# Side-chain swaps in a nanobody against a Cytophagales response regulatory domain-containing protein

Target, a response regulatory domain-containing protein from Cytophagales: MPKKLRSVVLIDDNETTIFLNNRLLTRLEVADNVLTFSRAEQAFDALWGTETAGAPAHGAPDLVFVDLKMPGMDGFEFLQRFNELPEPVRQQTVLTVLTTSMHAADTARVAQYPNIEYLSKPLTEEKMEKLLKKRF

Starting nanobody, numbered sequentially along the chain: EVQLVESGGGLVQAGGSLRLSCVASGIVDGSNVMAWYRQPPGNERDWVATIVGDETFYADSVKGRFTVSRDNAKNTLYLQMNSLEPEDTATYYCWDMLENIWGQGTLVTVSS

Modelled complex:
């Protein structure tokens, strides 16, 4: 069995995408817990809090998948706020952008955040295995 | 298997120019997204510029002075740096976004 993570977080406003990805992660036995959020602001608050960039959050996730295009807080804003967290907090989590669209300007915005992973939808066993081998 | 190797750094006077190169070795599948970063002494890495296909994007601090380009036949990414200032002193890294691999870096020192 490859390394089993403590927690993985899925952030996507699309219910079908969350269902399929949760089923995949469960089948692959990737983590003890899979947390799902349909709203990025709720995910950020639950994981790190909205205003405490300097205080460590309990239960920092090992791996987070976030979609770029979502209502309210979008994936770009999520990336920005994650990057504002202290380095020791950021280092606990592998952040992965999982999205369907790659306009050049969107790509350039994501490229401003080093140490994130970038995957196109759909999430597959092969993409998951490559990611786990590379980062874990 | 893919490796990125930067070169072209060195000591240069303020107002001068340098051209950095980043050579990709190994088999690189389909990646069109590369970037330059720099790490000033005692600081975190800062984004400098990104190339996506034929489109280029720059940090405000380097716009008009730095130009990124690439030569696909040589698997080489370039950063032309003009009108250099002491604040540009840093180790410069190239980065392949989709493979998430970094070069070893090349040091640029700009003296006044």
């Amino acid at each position: 069995m490859p390394k089993k993570l403590r927690s993985v977080v899925l952030i996507d406003d699309n219910e079908t995408t969350i269902f399929l990805n949760n089923r995949l992660l469960t089948r692959l036995e990737v983590a003890d817990n899979v947390l799902t959020f349909s709203r990025a602001e709720q995910a950020f608050d639950a994981l790190w809090g909205t205003e405490t960039a300097g205080a460590p959050a309990h239960g920092a996730p090992d791996l987070v998948f976030v979609d770029l295009k979502m209502p309210g807080m979008d994936g770009f804003e999520f990336l920005q706020r994650f990057n504002e967290l202290p380095e020791p907090v950021r280092q606990q989590t592998v952040l992965t952008v999982l999205t369907t669209s790659m306009h050049a300007a969107d790509t350039a915005r994501v490229a401003q955040y080093p140490n994130i992973e970038y995957l196109s939808k759909p999430l597959t066993e092969e993409k998951m295995e490559k990611l786990l081998k590379k980062r874990f | 298997e893919v490796q990125l190797v930067e070169s072209g750094g060195g000591l240069v006077q303020a107002g001068g120019s340098l051209r950095l190169s980043c050579v990709a070795s190994g088999i690189v599948d389909g990646s069109n997204v590369m970037a330059w970063y720099r790490q000033p002494p005692g600081n975190e890495r800062d984004w400098v510029a990104t190339i996506v296909g034929d489109e280029t994007f720059y940090a405000d601090s380097v716009k008009g002075r730095f130009t990124v380009s690439r030569d696909n036949a040589k698997n080489t990414l370039y950063l032309q740096m003009n009108s250099l200032e002491p604040e540009d002193t840093a180790t410069y890294y190239c980065w392949d976004m989709l493979e998430n691999i970094w070069g070893q870096g090349t040091l640029v020192t700009v003296s006044s």

None of these binders has been made or assayed; all structures and binding effects are predictions.

## F57M+N100F

If the binder is given F57M+N100F, it is predicted to bind the target far worse. In the parent sequence, CDR2 Phe57 covers target Ala104, Ala105 and Ala108, and CDR3 Asn100 hydrogen-bonds to target Glu117. The variant trades away an aromatic face and a polar amide, and has no reliable binding mode. Either swap could be responsible.

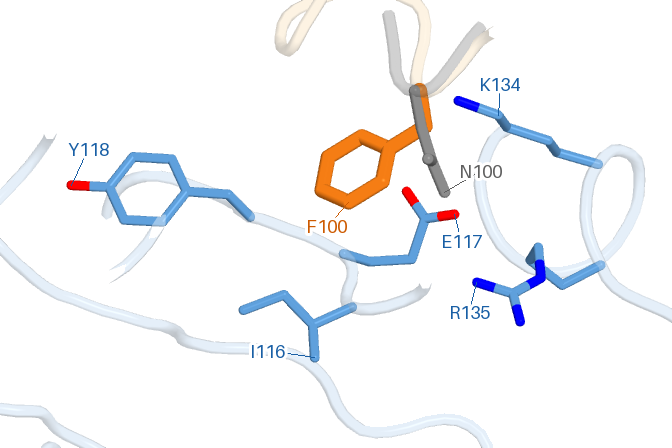
N100F overlaid on the earlier pose near target Glu117, Lys134 and Arg135, with the old side chain gray, the new one orange and target residues blue. Each close-up shows one of several predicted models, with close polar atoms joined by dashes; the discussion ignores those that don't recur across predictions.

## E55D

With E55D, the predicted hold on the target loosens. Binder Glu55, in CDR2, rests against target Ala104. Aspartate keeps the charge with less reach, but this small contact hardly explains why the modelled complex becomes uncertain.

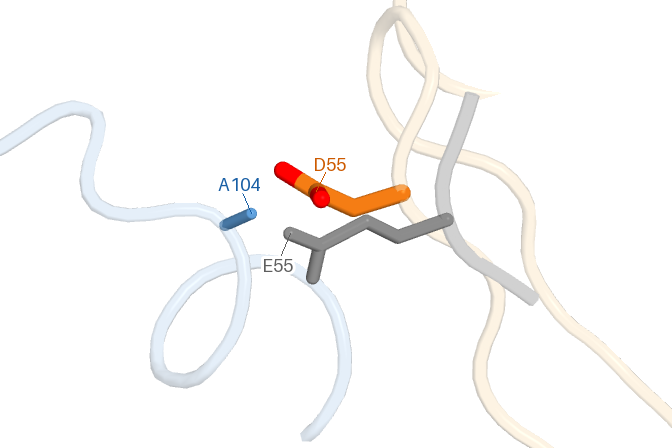
E55D beside target Ala104.

## V28T

When introduced into this binder, V28T has little effect on predicted binding. Neither side chain at this CDR1 position touches the target consistently, which may be why the added hydroxyl is tolerated. The parent sequence stays.

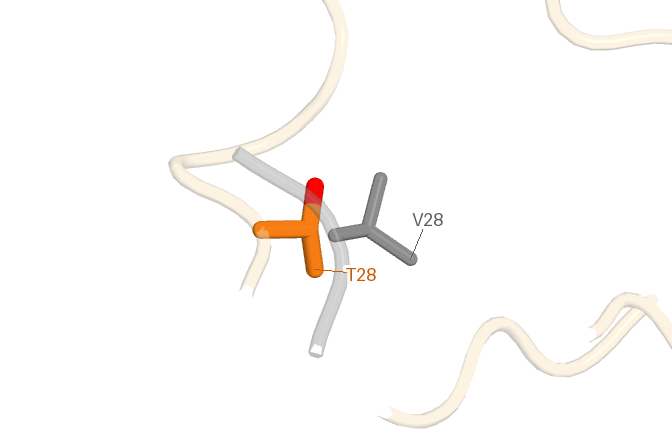
V28T, with no target residue close enough to show.

## F57W

The binder is changed by F57W, and predicted binding is enhanced. Trp57 covers the same helical patch as phenylalanine, target Ala104, Ala105 and Ala108, where small methyl groups plausibly suit a broader ring. Elsewhere, binder Asn100 meets target Asn115 and binder Trp102 hydrogen-bonds to it, while the Glu55 contact with target Ala104 fades. This variant becomes the parent sequence.

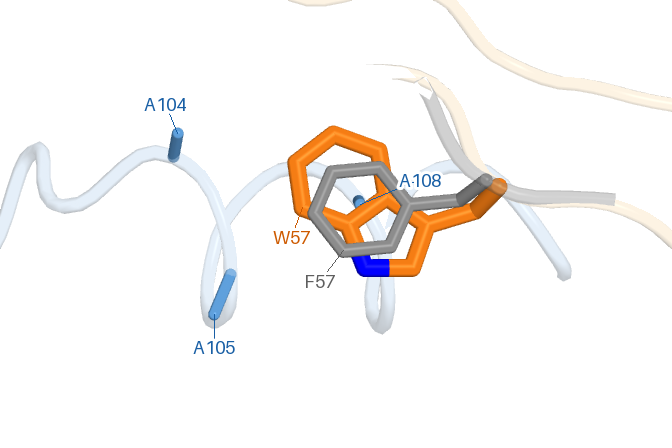
F57W against target Ala104, Ala105 and Ala108.

## N100H

Given N100H, the binder is expected to bind far worse. Its Asn100 lies against target Asn115 and hydrogen-bonds to Glu117, whereas the variant cannot be placed dependably. Histidine also forms hydrogen bonds, so its size or geometry may be the difficulty.

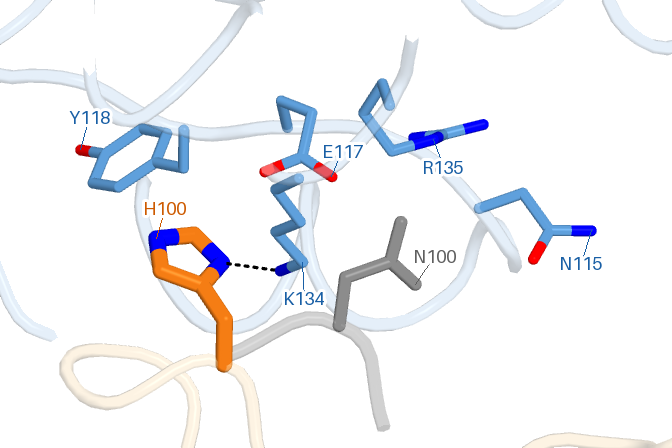
N100H near target Asn115, Glu117 and Arg135.

## V33T

With V33T, the computed hold loosens sharply. Binder Val33, in CDR1, sits against target Thr107, and the variant has no clear binding mode. Threonine nearly matches valine in shape, suggesting that a hydroxyl is costly where a methyl sat.

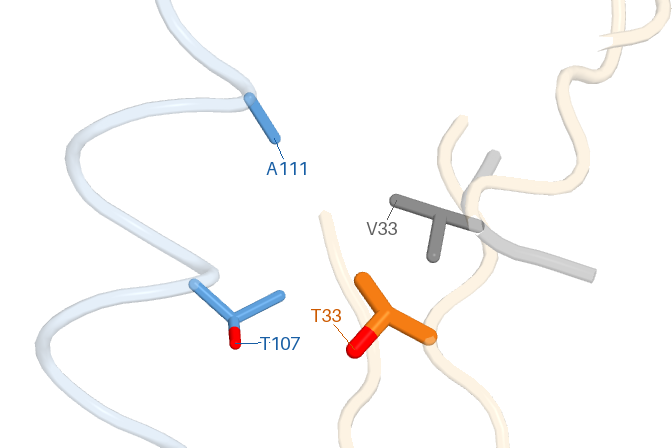
V33T near target Thr107 and Ala111.

## E55I+N100G

Introducing E55I+N100G severely impairs predicted binding and leaves the binder's placement unresolved. Binder Glu55 only grazes target Ala104, while glycine removes the side chain facing target Asn115 and Glu117. That makes N100G the more natural suspect, but neither swap is isolated.

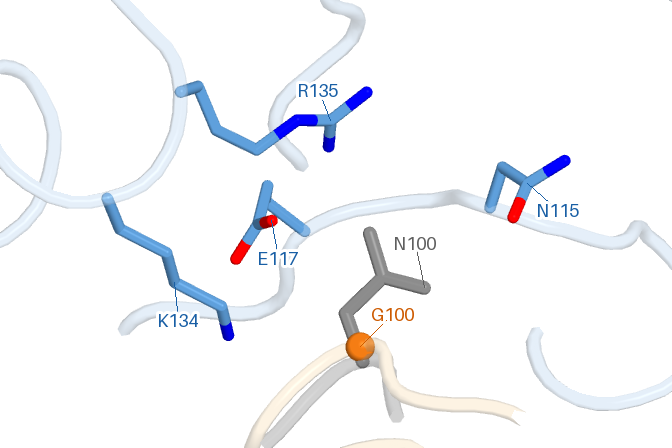
N100G overlaid on the earlier pose near target Asn115 and Glu117.

## W95N

The swap W95N brings a large predicted impairment, with no dependable bound arrangement. Binder Trp95, in CDR3, lies across target Ala111 and Pro114. A small polar amide probably cannot replace its ring on this apolar junction of helix and loop.

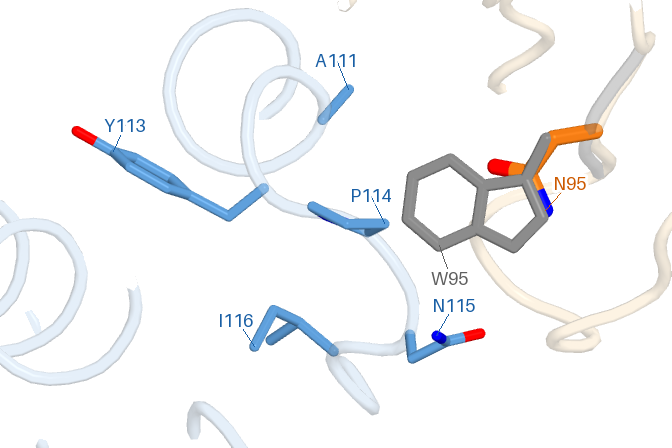
W95N overlaid on the earlier pose near target Ala111 and Pro114.

## V33D

If the binder carries V33D, it is predicted to bind much worse. Aspartate puts a charge where valine meets target Thr107, and the modelled complex becomes unreliable. As with threonine, the likely cost is shielding a polar group from water.

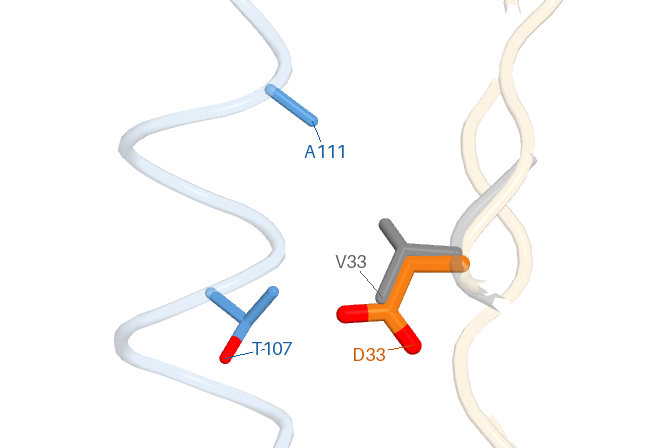
V33D overlaid on the earlier pose near target Thr107 and Ala111.

## T50S

With T50S, the expected hold weakens greatly. Binder Thr50, in CDR2, nestles against target Ala108 and Ala111, while the serine variant finds no convincing placement. Serine keeps the hydroxyl, so the missing methyl probably matters to the fit.

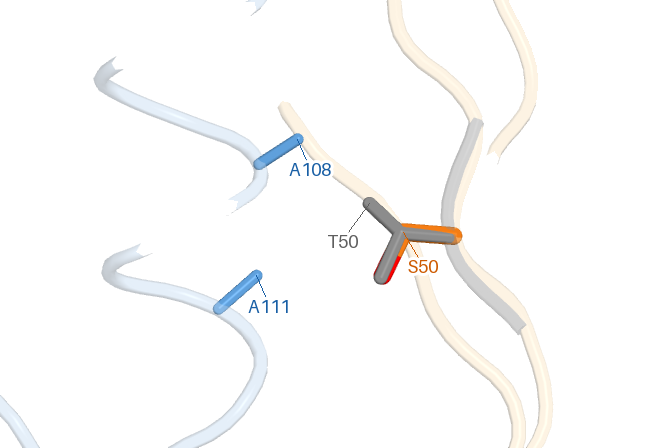
T50S overlaid on the earlier pose near target Ala108 and Ala111.

## M97E+E99D

Introduced together, M97E+E99D strongly impair predicted binding, and no trustworthy complex emerges. In CDR3, Met97 reaches target Thr107, Val110, Ala111 and Tyr118, and the Glu99 backbone hydrogen-bonds to target Lys134. A charge in methionine's largely apolar site is a plausible cause, although E99D may contribute.

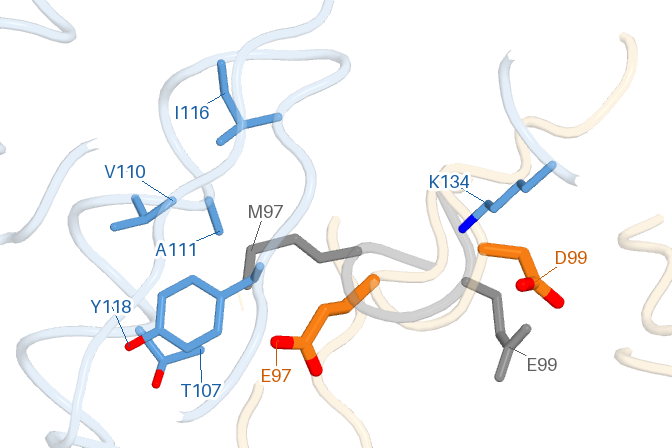
M97E+E99D overlaid on the earlier pose near target Val110, Ala111, Tyr118 and Lys134.

## E55Y+L98E

The binder is changed by E55Y+L98E, and a steep fall in predicted binding follows. Binder Glu55 brushes target Ala104, and CDR3 Leu98 leans on target Tyr118. The variant adds bulk at one site and charge at the other, leaving its placement uncertain and the separate effects unknown.

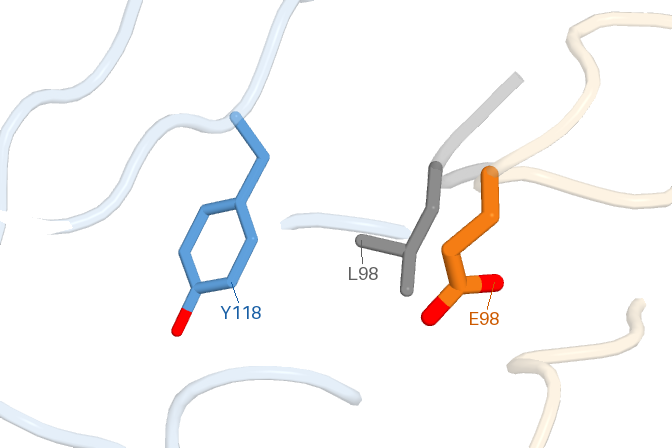
L98E beside target Tyr118.

## D29S+M34Y

Given D29S+M34Y, the binder is predicted to bind better. Neither CDR1 position has a lasting target contact before or after, so the contacts do not explain the gain. An indirect effect on loop shape is possible, and neither swap can be credited alone. Both join F57W in the parent sequence.

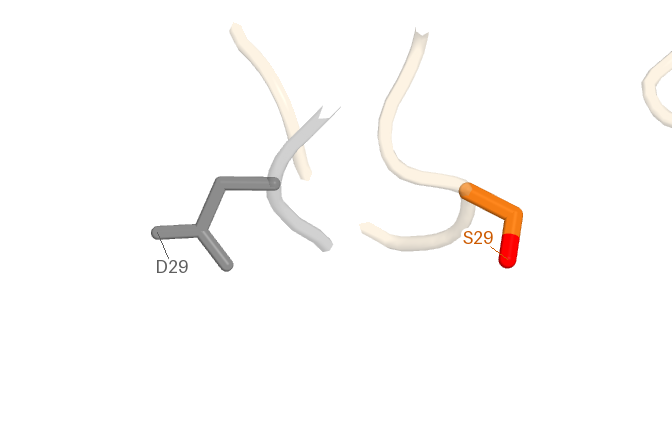
D29S, with the old binder overlaid on the new pose and no target residue close enough to show.

## T50N+L98V

With T50N+L98V, the predicted hold loosens greatly. Binder Asn50 stays against target Ala108 and hydrogen-bonds to its backbone, but loses threonine's contact with Ala111. Binder Val98 keeps leucine's faint touch on target Lys134 but not on Tyr118, and Met97 leaves target Thr107. The new bond apparently cannot offset the combined changes.

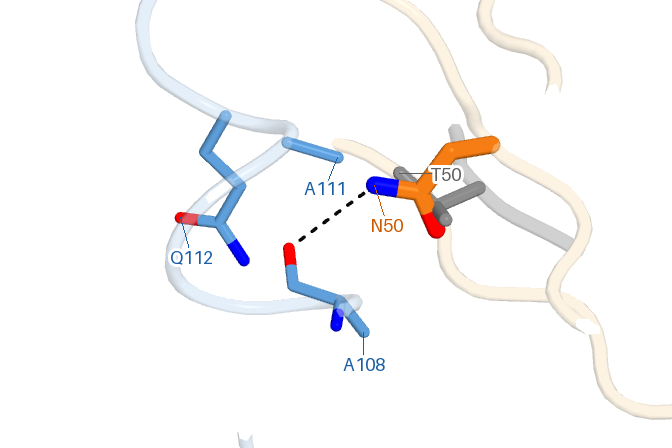
T50N near target Ala108, Ala111 and Gln112.

## E99P

When introduced, E99P greatly impairs predicted binding, and the bound arrangement becomes doubtful. Binder Glu99 hydrogen-bonds to target Lys134 through its backbone. Proline restricts that backbone and removes its amide hydrogen, which may distort CDR3.

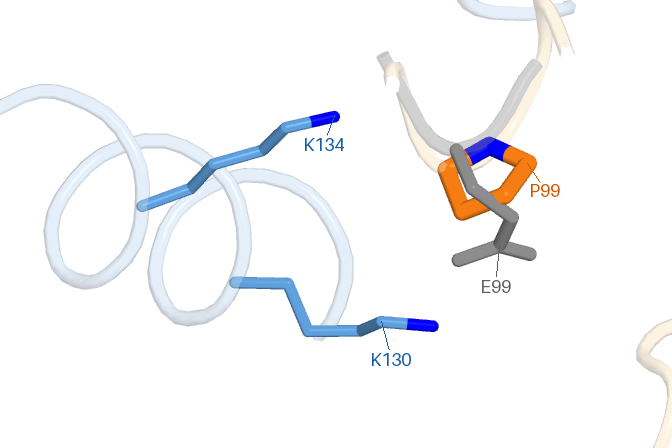
E99P near target Lys130 and Lys134.

## L98D

The binder is changed by L98D, and the predicted result is enhanced binding. Leu98 only skims target Tyr118 and Lys134, whereas Asp98 hydrogen-bonds to Lys134 through its backbone. Binder Glu99 gives up its own bond to Lys134, Asn100 its bond to target Glu117, and Met97 its contact with target Thr107.

CDR3 may settle differently around the short acidic side chain. Charge alone is a doubtful explanation, since the variant containing L98E fares poorly, albeit with a second swap. L98D enters the parent sequence.

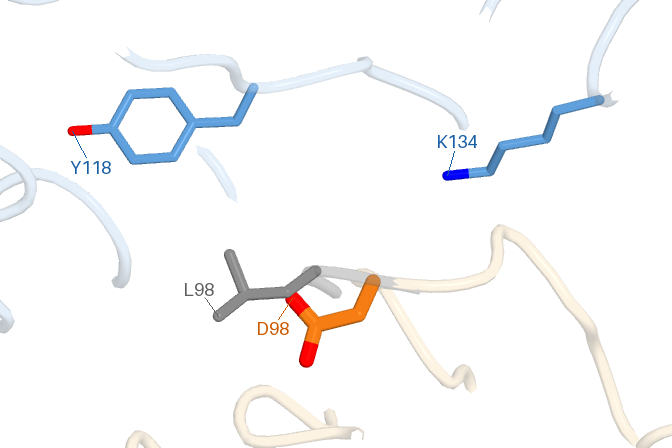
L98D near target Tyr118 and Lys134.

## V33Y

If the binder is given V33Y, it is expected to bind far worse. Tyrosine replaces the compact valine contact on target Thr107 with a bulky ring, and no credible placement results. Together with the threonine and aspartate variants, this suggests a site that needs both small size and apolar character.

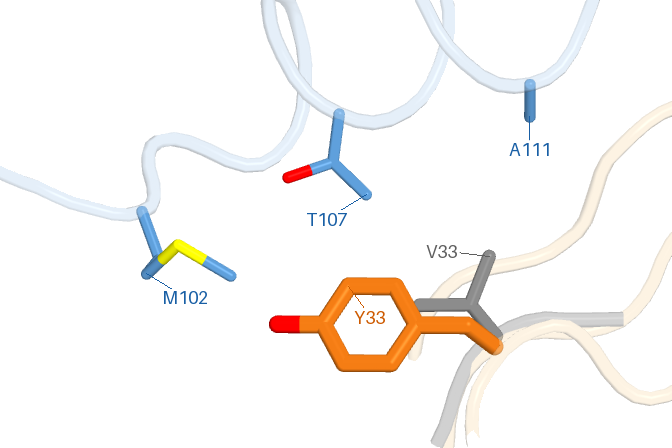
V33Y overlaid on the earlier pose near target Met102, Thr107 and Ala111.

## What the target favors

The best design carries D29S+M34Y+F57W+L98D. It is predicted to bind far better than the starting nanobody, with a confidently modelled interface.

Final sequence: EVQLVESGGGLVQAGGSLRLSCVASGIVSGSNVYAWYRQPPGNERDWVATIVGDETWYADSVKGRFTVSRDNAKNTLYLQMNSLEPEDTATYYCWDMDENIWGQGTLVTVSS

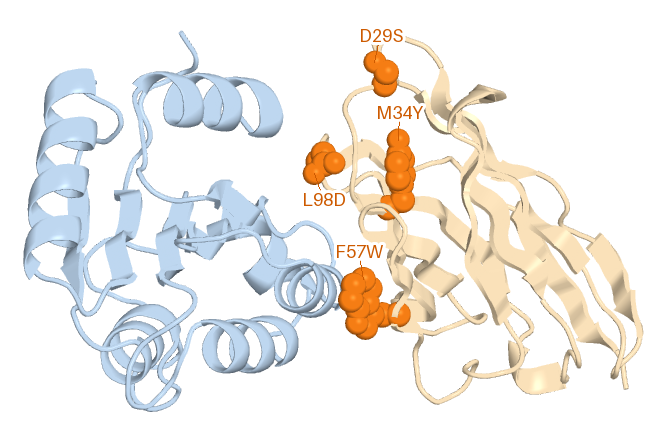
The final complex, with the target pale blue, the binder pale orange and the side chains that differ from the start as orange spheres.

The predictions favor close apolar coverage of the target's alanine-rich helix, from Ala104 to Gln112, and the following loop. On the binder, this means a broad aromatic at 57, small apolar Val33, methyl-bearing Thr50 and a large ring at 95. Met97 adds a flexible apolar contact, though it is never varied alone.

Other binder contacts are modelled but never varied. Val52 and framework Trp47 rest on the helix, Tyr37 hydrogen-bonds to the target backbone from Ala111 to Tyr113, and Trp102 engages target Pro114 and Asn115. Binder Glu44 forms a salt bridge with target Arg90, although it also lies near the like-charged Glu87.

In CDR3, the predictions favor Asp98, whose backbone bonds to target Lys134, and keeping Asn100, which now rests against target Arg135. They also favor Ser29 and Tyr34 as a pair, for reasons that remain unclear. They disfavor polarity or bulk at binder position 33, trimming Thr50 or Trp95, shortening Glu55, proline at 99 and histidine at 100.